# A minibinder for a Nocardia nova DUF397 protein

The target was a DUF397 domain-containing protein from Nocardia nova.

Target sequence: MSDMQKVDVSVWFKSTFSDHGNACVEVRICDHEVLVRDSKYVGDVAAQPMIAVRASRWHEFLETVAGRGAGGKDGLPLIDYRNDGSVSLSAGTVTLTYTRPEWDAFRDGIEHNEFDSVPSAA

Starting minibinder: NLNFAGLSLAQALQIRLLRRNFRRRMRYLRRRGRRKGIPPAELRAMQRRERAYFREQLREVAAQ

All structures and effects on binding described here were computed, and none was measured in an experiment.

## Helix 2 opposite the target's Trp12 to Lys14

The first variant changed the binder's Glu50 to Lys and gave a large predicted loss. Glu50, on helix 2, had formed a salt bridge with the target's Lys14, whereas the lysine only grazed the target's Thr16, and the pose shifted. Reversing the charge probably turned an attraction into a repulsion. The starting sequence remained the working design.

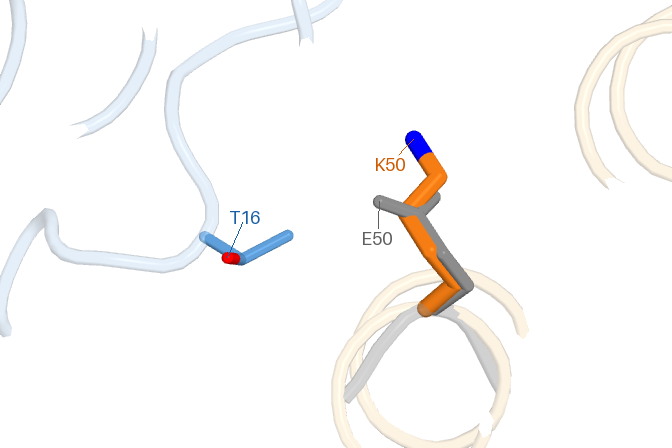
Glu50 to Lys near the target's Thr16, with the old binder overlaid on the new pose, the old side chain gray, the new one orange and target residues blue. Here and below, any dashes link polar atoms that lie close in one sampled model; the text counts only contacts that most of the models share.

Mutating Tyr53 to Trp left predicted binding about the same. The tyrosine had rested against the target's Lys14 and hydrogen-bonded to its Glu26. Tryptophan did both and also reached the target's Trp12 and Phe13, but the binder's Gln57 lost its hydrogen bond to the target's Trp12 backbone. Either aromatic hydrogen-bond donor seemed to suit the site, and tyrosine was retained.

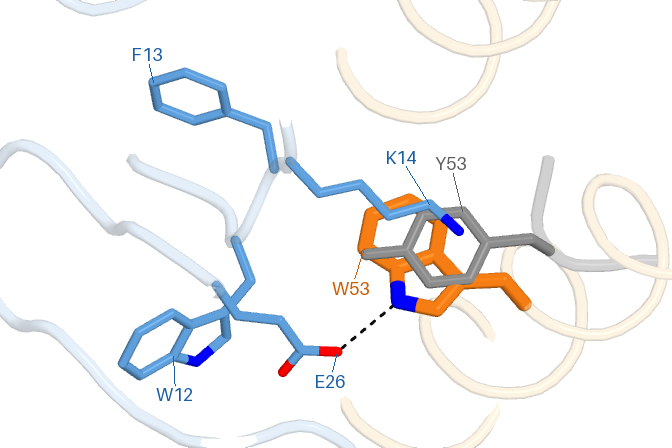
Tyr53 to Trp with the target's Trp12, Phe13, Lys14 and Glu26.

Gln57 to Met made no appreciable difference to the prediction and was not adopted. Glutamine's hydrogen bond to the target's Trp12 backbone gave way to light contact with the target's Trp12, Glu26 and Arg37. That bond was apparently dispensable when a similarly flexible, unbranched side chain filled the position.

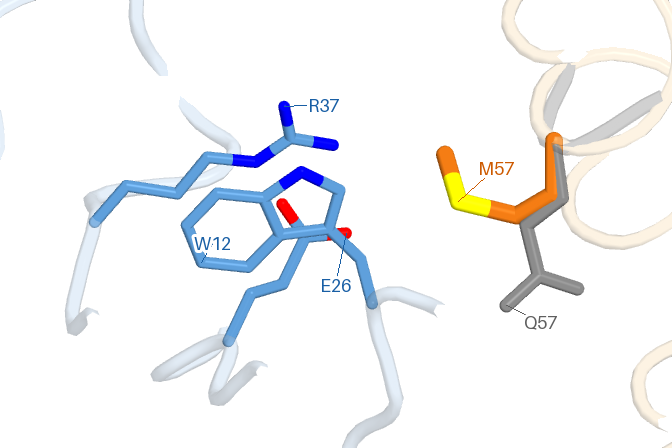
Gln57 to Met by the target's Trp12, Glu26 and Arg37, with the old binder overlaid on the new pose.

With Gln57 to Tyr, the variant came out far behind in the prediction. Where glutamine had bonded to the target's Trp12 backbone, no contacts could be trusted for tyrosine, because the binder had no reliable placement. Since methionine had been tolerated, the ring's bulk and rigidity were likelier causes than the missing bond.

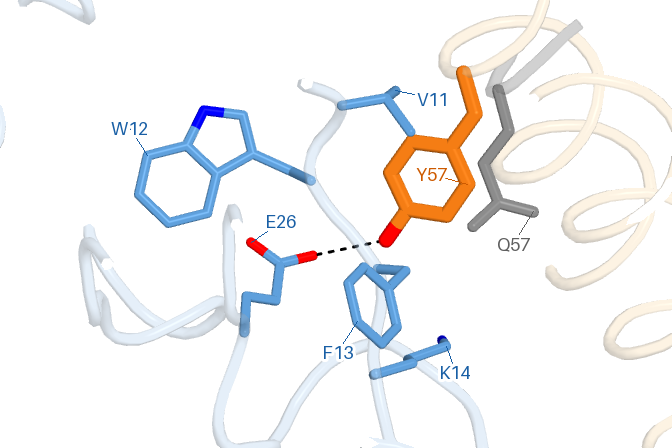
Gln57 to Tyr with the target's Val11, Trp12, Phe13, Lys14 and Glu26.

## Both helices around the target's Val11 and Lys14

On helix 1, Gln14 to Arg was predicted to weaken binding. The binder's glutamine had packed against the target's Val9 and Val11, and arginine kept that packing while adding a hydrogen bond to the Val9 backbone. The contacts did not explain the loss, although a charge may have been unwelcome beside these nonpolar side chains.

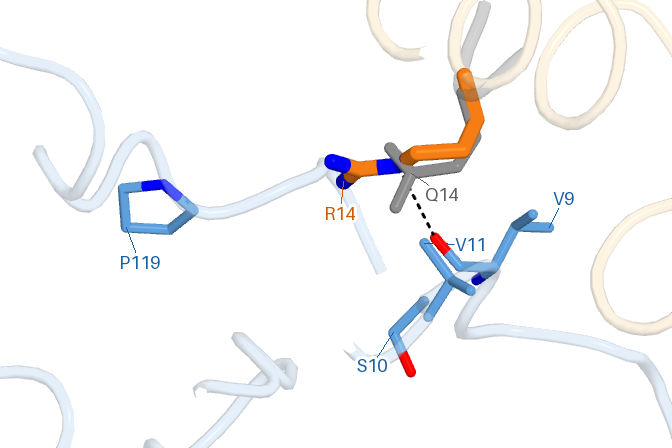
Gln14 to Arg with the target's Val9, Ser10, Val11 and Pro119.

The predicted effect of Gln57 to Ile was strongly negative. Isoleucine could not make glutamine's hydrogen bond to the target's Trp12 backbone, and the complex had no dependable pose. Isoleucine is nonpolar like methionine but branches close to the backbone, which again suggested that shape mattered here.

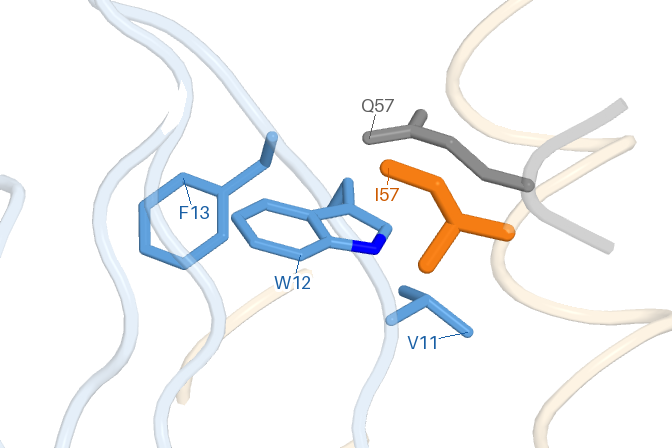
Gln57 to Ile with the target's Val11, Trp12 and Phe13.

Glu50 to Leu also produced a large predicted loss. The salt bridge to the target's Lys14 disappeared, leucine only brushed the target's Thr16, and the binder took up a different pose. Leucine brought no repulsive charge, so losing the acid appeared to be damaging in itself.

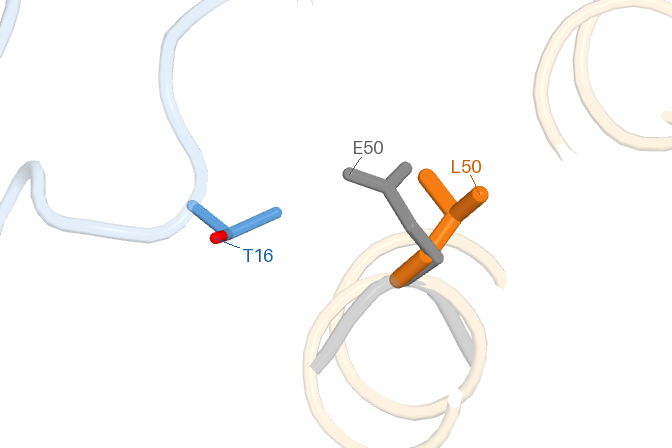
Glu50 to Leu near the target's Thr16, with the old binder overlaid on the new pose.

Near the end of helix 2, Glu60 to His came out behind in the prediction. Glutamate had made only marginal contact with the target's Trp12, while histidine packed against the target's Val11. The added packing offered no explanation for the loss. One possibility was that the negative charge had been useful near the target's Arg28 and Arg37.

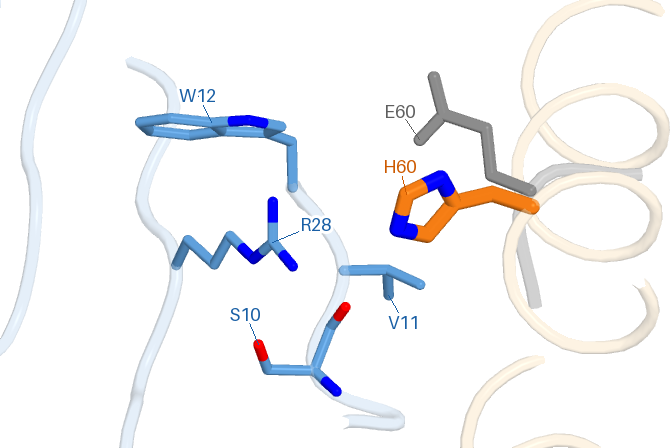
Glu60 to His with the target's Ser10, Val11, Trp12 and Arg28.

## The middle of the binder, from Leu29 to Tyr53

Leu29 to Gly was essentially neutral in the prediction. Neither residue at this helix 1 position made a consistent contact with the target, which probably explained the tolerance. Some contacts rearranged elsewhere, including a new salt bridge from the binder's Glu60 to the target's Arg28, without a net benefit. The working design was still the starting sequence.

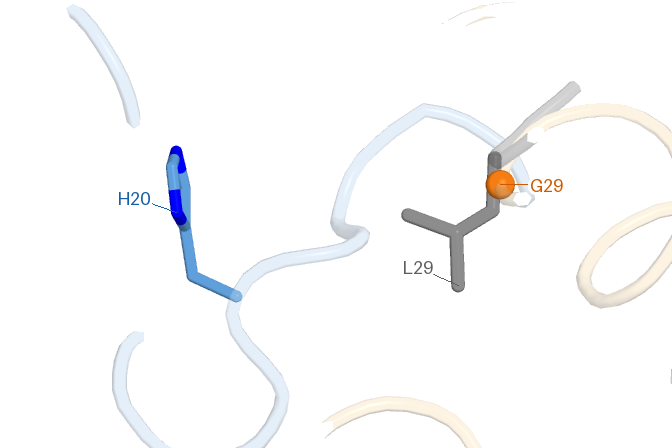
Leu29 to Gly with the target's His20.

Changing Tyr53 to Ser was predicted to weaken binding severely. Tyrosine had covered the target's Lys14 and bonded to its Glu26, but with serine no convincing pose emerged. Serine's hydroxyl sits on a side chain that was presumably too short to do either job.

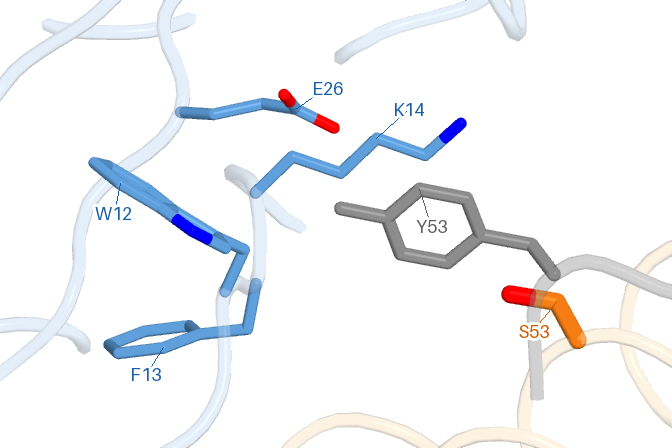
Tyr53 to Ser with the target's Trp12, Phe13, Lys14 and Glu26.

Met46 to Arg gave a predicted gain, and this variant became the working design. The methionine, on helix 2, had no consistent contact with the target, whereas arginine just reached the target's Asp19. A long, positive side chain near that acid plausibly added attraction, though the contact was faint. The binder's Leu17 also gained packing against the target's Pro119.

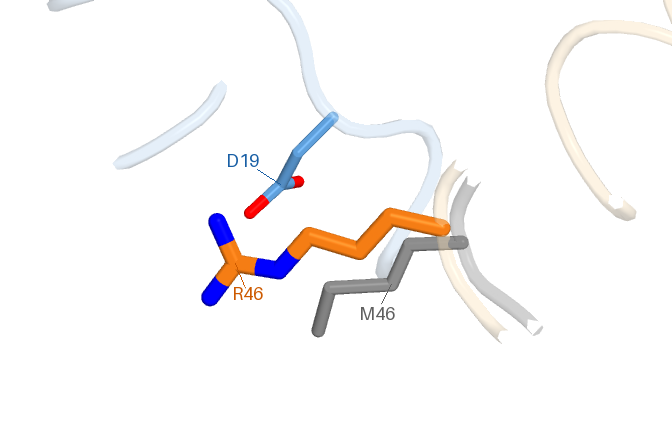
Met46 to Arg with the target's Asp19.

## Helix 1 along the target's Val11 to Thr16

Leu18 to Gly fell far behind the new working design in the prediction. Leucine had packed against the target's Val11, and without it the binder could not be placed with confidence. Glycine removes a hydrophobic side chain and also tends to destabilize helices, so either effect could have contributed.

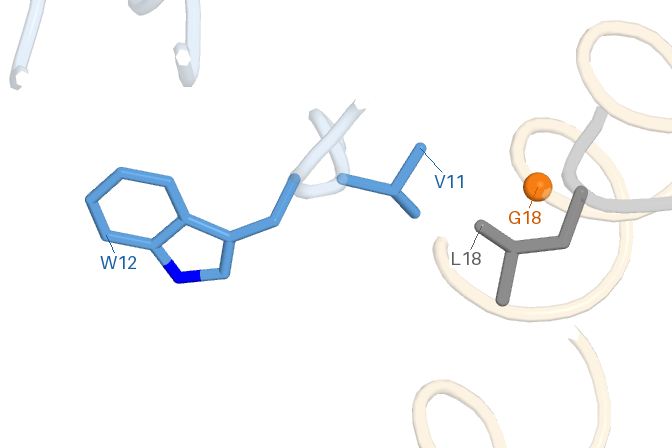
Leu18 to Gly with the target's Val11 and Trp12.

The predicted effect of Arg24 to Lys was negative. Both residues carried a positive charge and lay against the target's Thr16, so the local contact did not account for it. The pose shifted, however: the binder's Leu13 left the target's Val9, and its Gln14 lost a hydrogen bond to the target's Ser10 backbone, while other contacts formed nearby. Arginine may have helped to hold the helix in position.

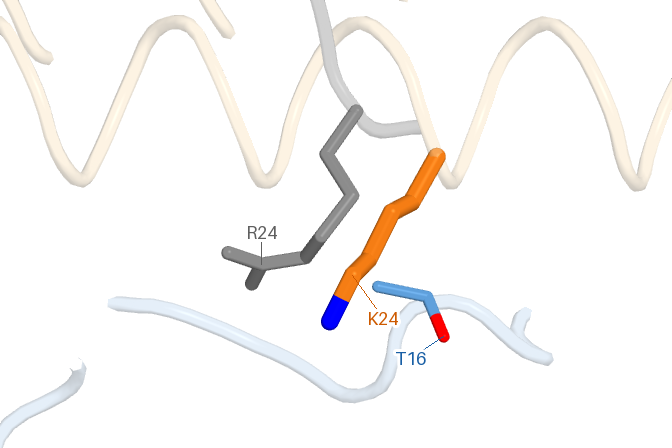
Arg24 to Lys with the target's Thr16.

## Helix 2 beside the target's Lys14 and Glu26

Gln57 to Tyr, now tested with Arg46 present, again brought a large predicted loss. In place of glutamine's bond to the target's Trp12 backbone, tyrosine packed against the target's Lys14 and hydrogen-bonded to that residue's backbone. These contacts belonged to a different pose, consistent with a ring that did not fit the original arrangement.

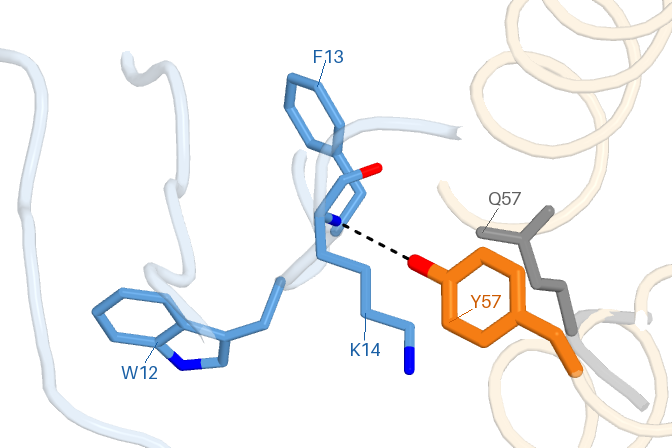
Gln57 to Tyr by the target's Trp12, Phe13 and Lys14, with the old binder overlaid on the new pose.

Tyr53 to Gln came out far behind in the prediction. Tyrosine had packed against the target's Lys14 and Glu26 and hydrogen-bonded to the latter, but glutamine scarcely reached Lys14, and the pose moved. Together with the serine and tryptophan variants, this suggested that the position needed a large aromatic ring and that a polar group alone would not do.

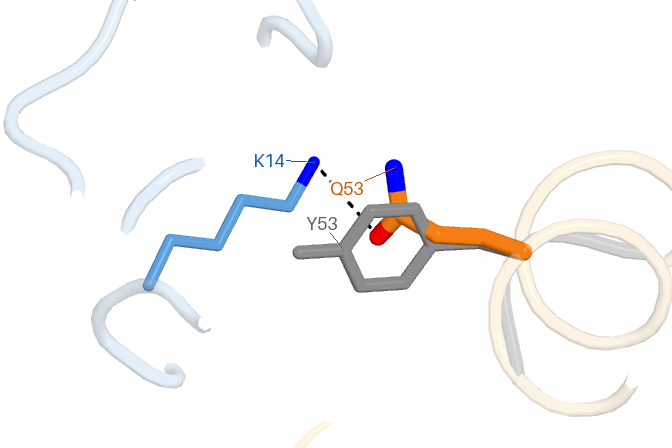
Tyr53 to Gln near the target's Lys14, with the old binder overlaid on the new pose.

## The target's Val9 to Thr16 stretch and C-terminal tail

On helix 1, Leu17 to Tyr was predicted to weaken binding. Leucine had touched the target's Val11 as well as Pro119, Ser120 and Ala121 in its tail. Tyrosine kept only Val11 and Pro119, and the binder's Arg20 lost its hydrogen bond to the target's Ser120 backbone. The larger, stiffer side chain may have fitted less well here.

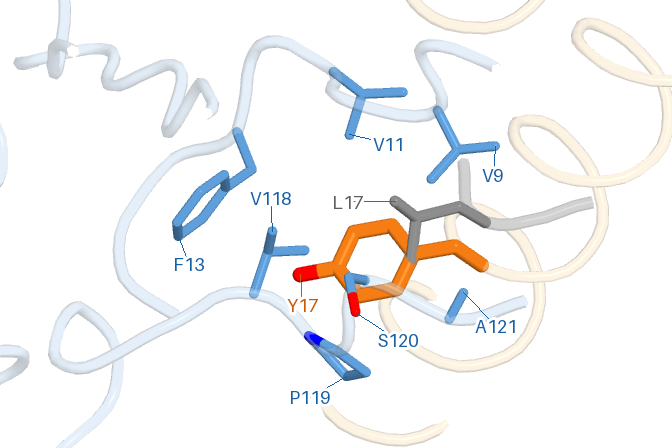
Leu17 to Tyr with the target's Val9, Val11, Phe13, Val118, Pro119, Ser120 and Ala121.

For Glu50 to Ala, the predicted effect was strongly negative. The salt bridge with the target's Lys14 was replaced by a glancing contact with its His20, and the pose shifted. Positive, bulky nonpolar and small residues had now all fared badly here, which pointed to the salt bridge as an anchor for the pose.

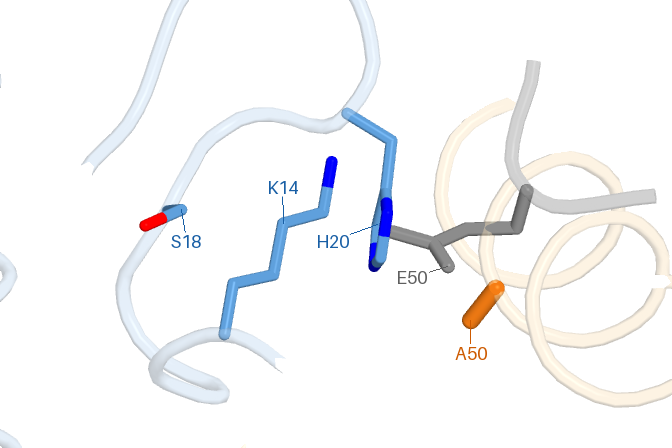
Glu50 to Ala with the target's Lys14, Ser18 and His20.

Gln14 to Glu led to a large predicted loss. The binder's glutamine had packed against the target's Val9 and Val11 and hydrogen-bonded to its Ser10 backbone. Glutamate kept Val11 and formed a salt bridge with the target's Arg28, but gave up the Val9 and Ser10 contacts, and some contacts with the target's tail also went. As arginine had lost ground too, a neutral amide seemed better suited than either charge.

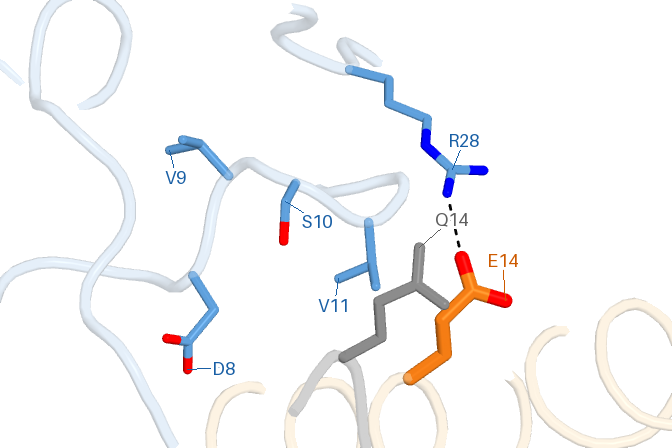
Gln14 to Glu with the target's Asp8, Val9, Ser10, Val11 and Arg28.

Arg25 to Asn was predicted to strengthen binding greatly and was carried forward. The arginine, on helix 1, had packed against the target's Lys14 and Thr16, placing its positive charge close to that of Lys14. The shorter, neutral asparagine touched both only lightly, so relief of repulsion probably outweighed the lost packing. The binder's Leu17 and Arg20 also lost contacts with the target's tail, which suggested that those were not essential.

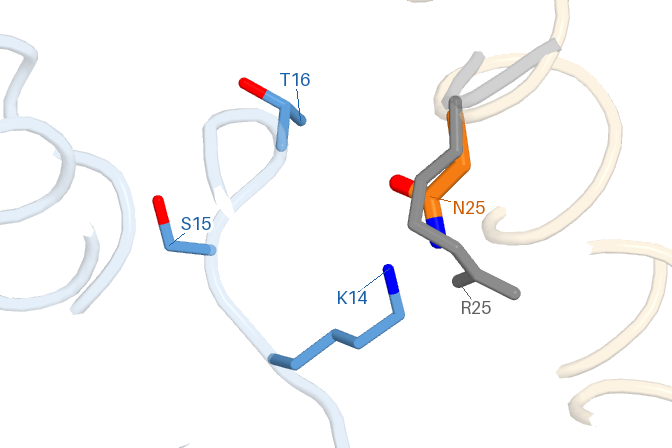
Arg25 to Asn with the target's Lys14, Ser15 and Thr16.

## The interface as a whole

The best design combined Met46 to Arg with Arg25 to Asn and came out far ahead of the start in the prediction. In its confidently modelled interface, the binder's Arg46 formed a salt bridge with the target's Asp19 and packed against its His20.

Final minibinder: NLNFAGLSLAQALQIRLLRRNFRRNMRYLRRRGRRKGIPPAELRARQRRERAYFREQLREVAAQ

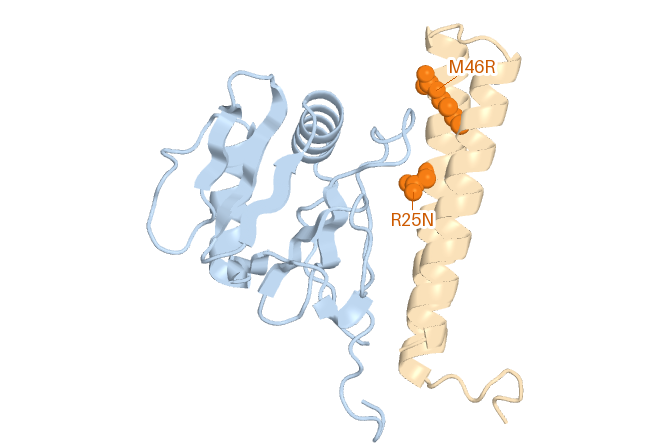
The final complex, with the target pale blue, the binder pale orange and the side chains that differ from the start as orange spheres.

The predictions favored a binder arranged around the target's Lys14. On the binder, that meant an acid at position 50 to pair with it, an aromatic hydrogen-bond donor (Tyr or Trp) at 53 to cover it and reach the target's Glu26, and neutral Asn in place of Arg at 25. Arginine was favored at 46, opposite the target's Asp19, and was preferred to lysine at 24.

At the target's Val9 and Val11, the predictions favored the binder's neutral Gln14 and aliphatic Leu17 and Leu18. Position 57 accepted flexible, unbranched Gln or Met. Glutamate was preferred to histidine at 60, where it paired with the target's Arg37 in the final model. The binder's Tyr28 and Arg32 also met the target's Thr16 there, but neither was varied.

The predictions argued against removing the acid at binder position 50, losing the ring at 53, or placing Tyr or Ile at 57. They also disfavored either charge at 14, Tyr at 17, Gly at 18 and a positive charge crowding the target's Lys14.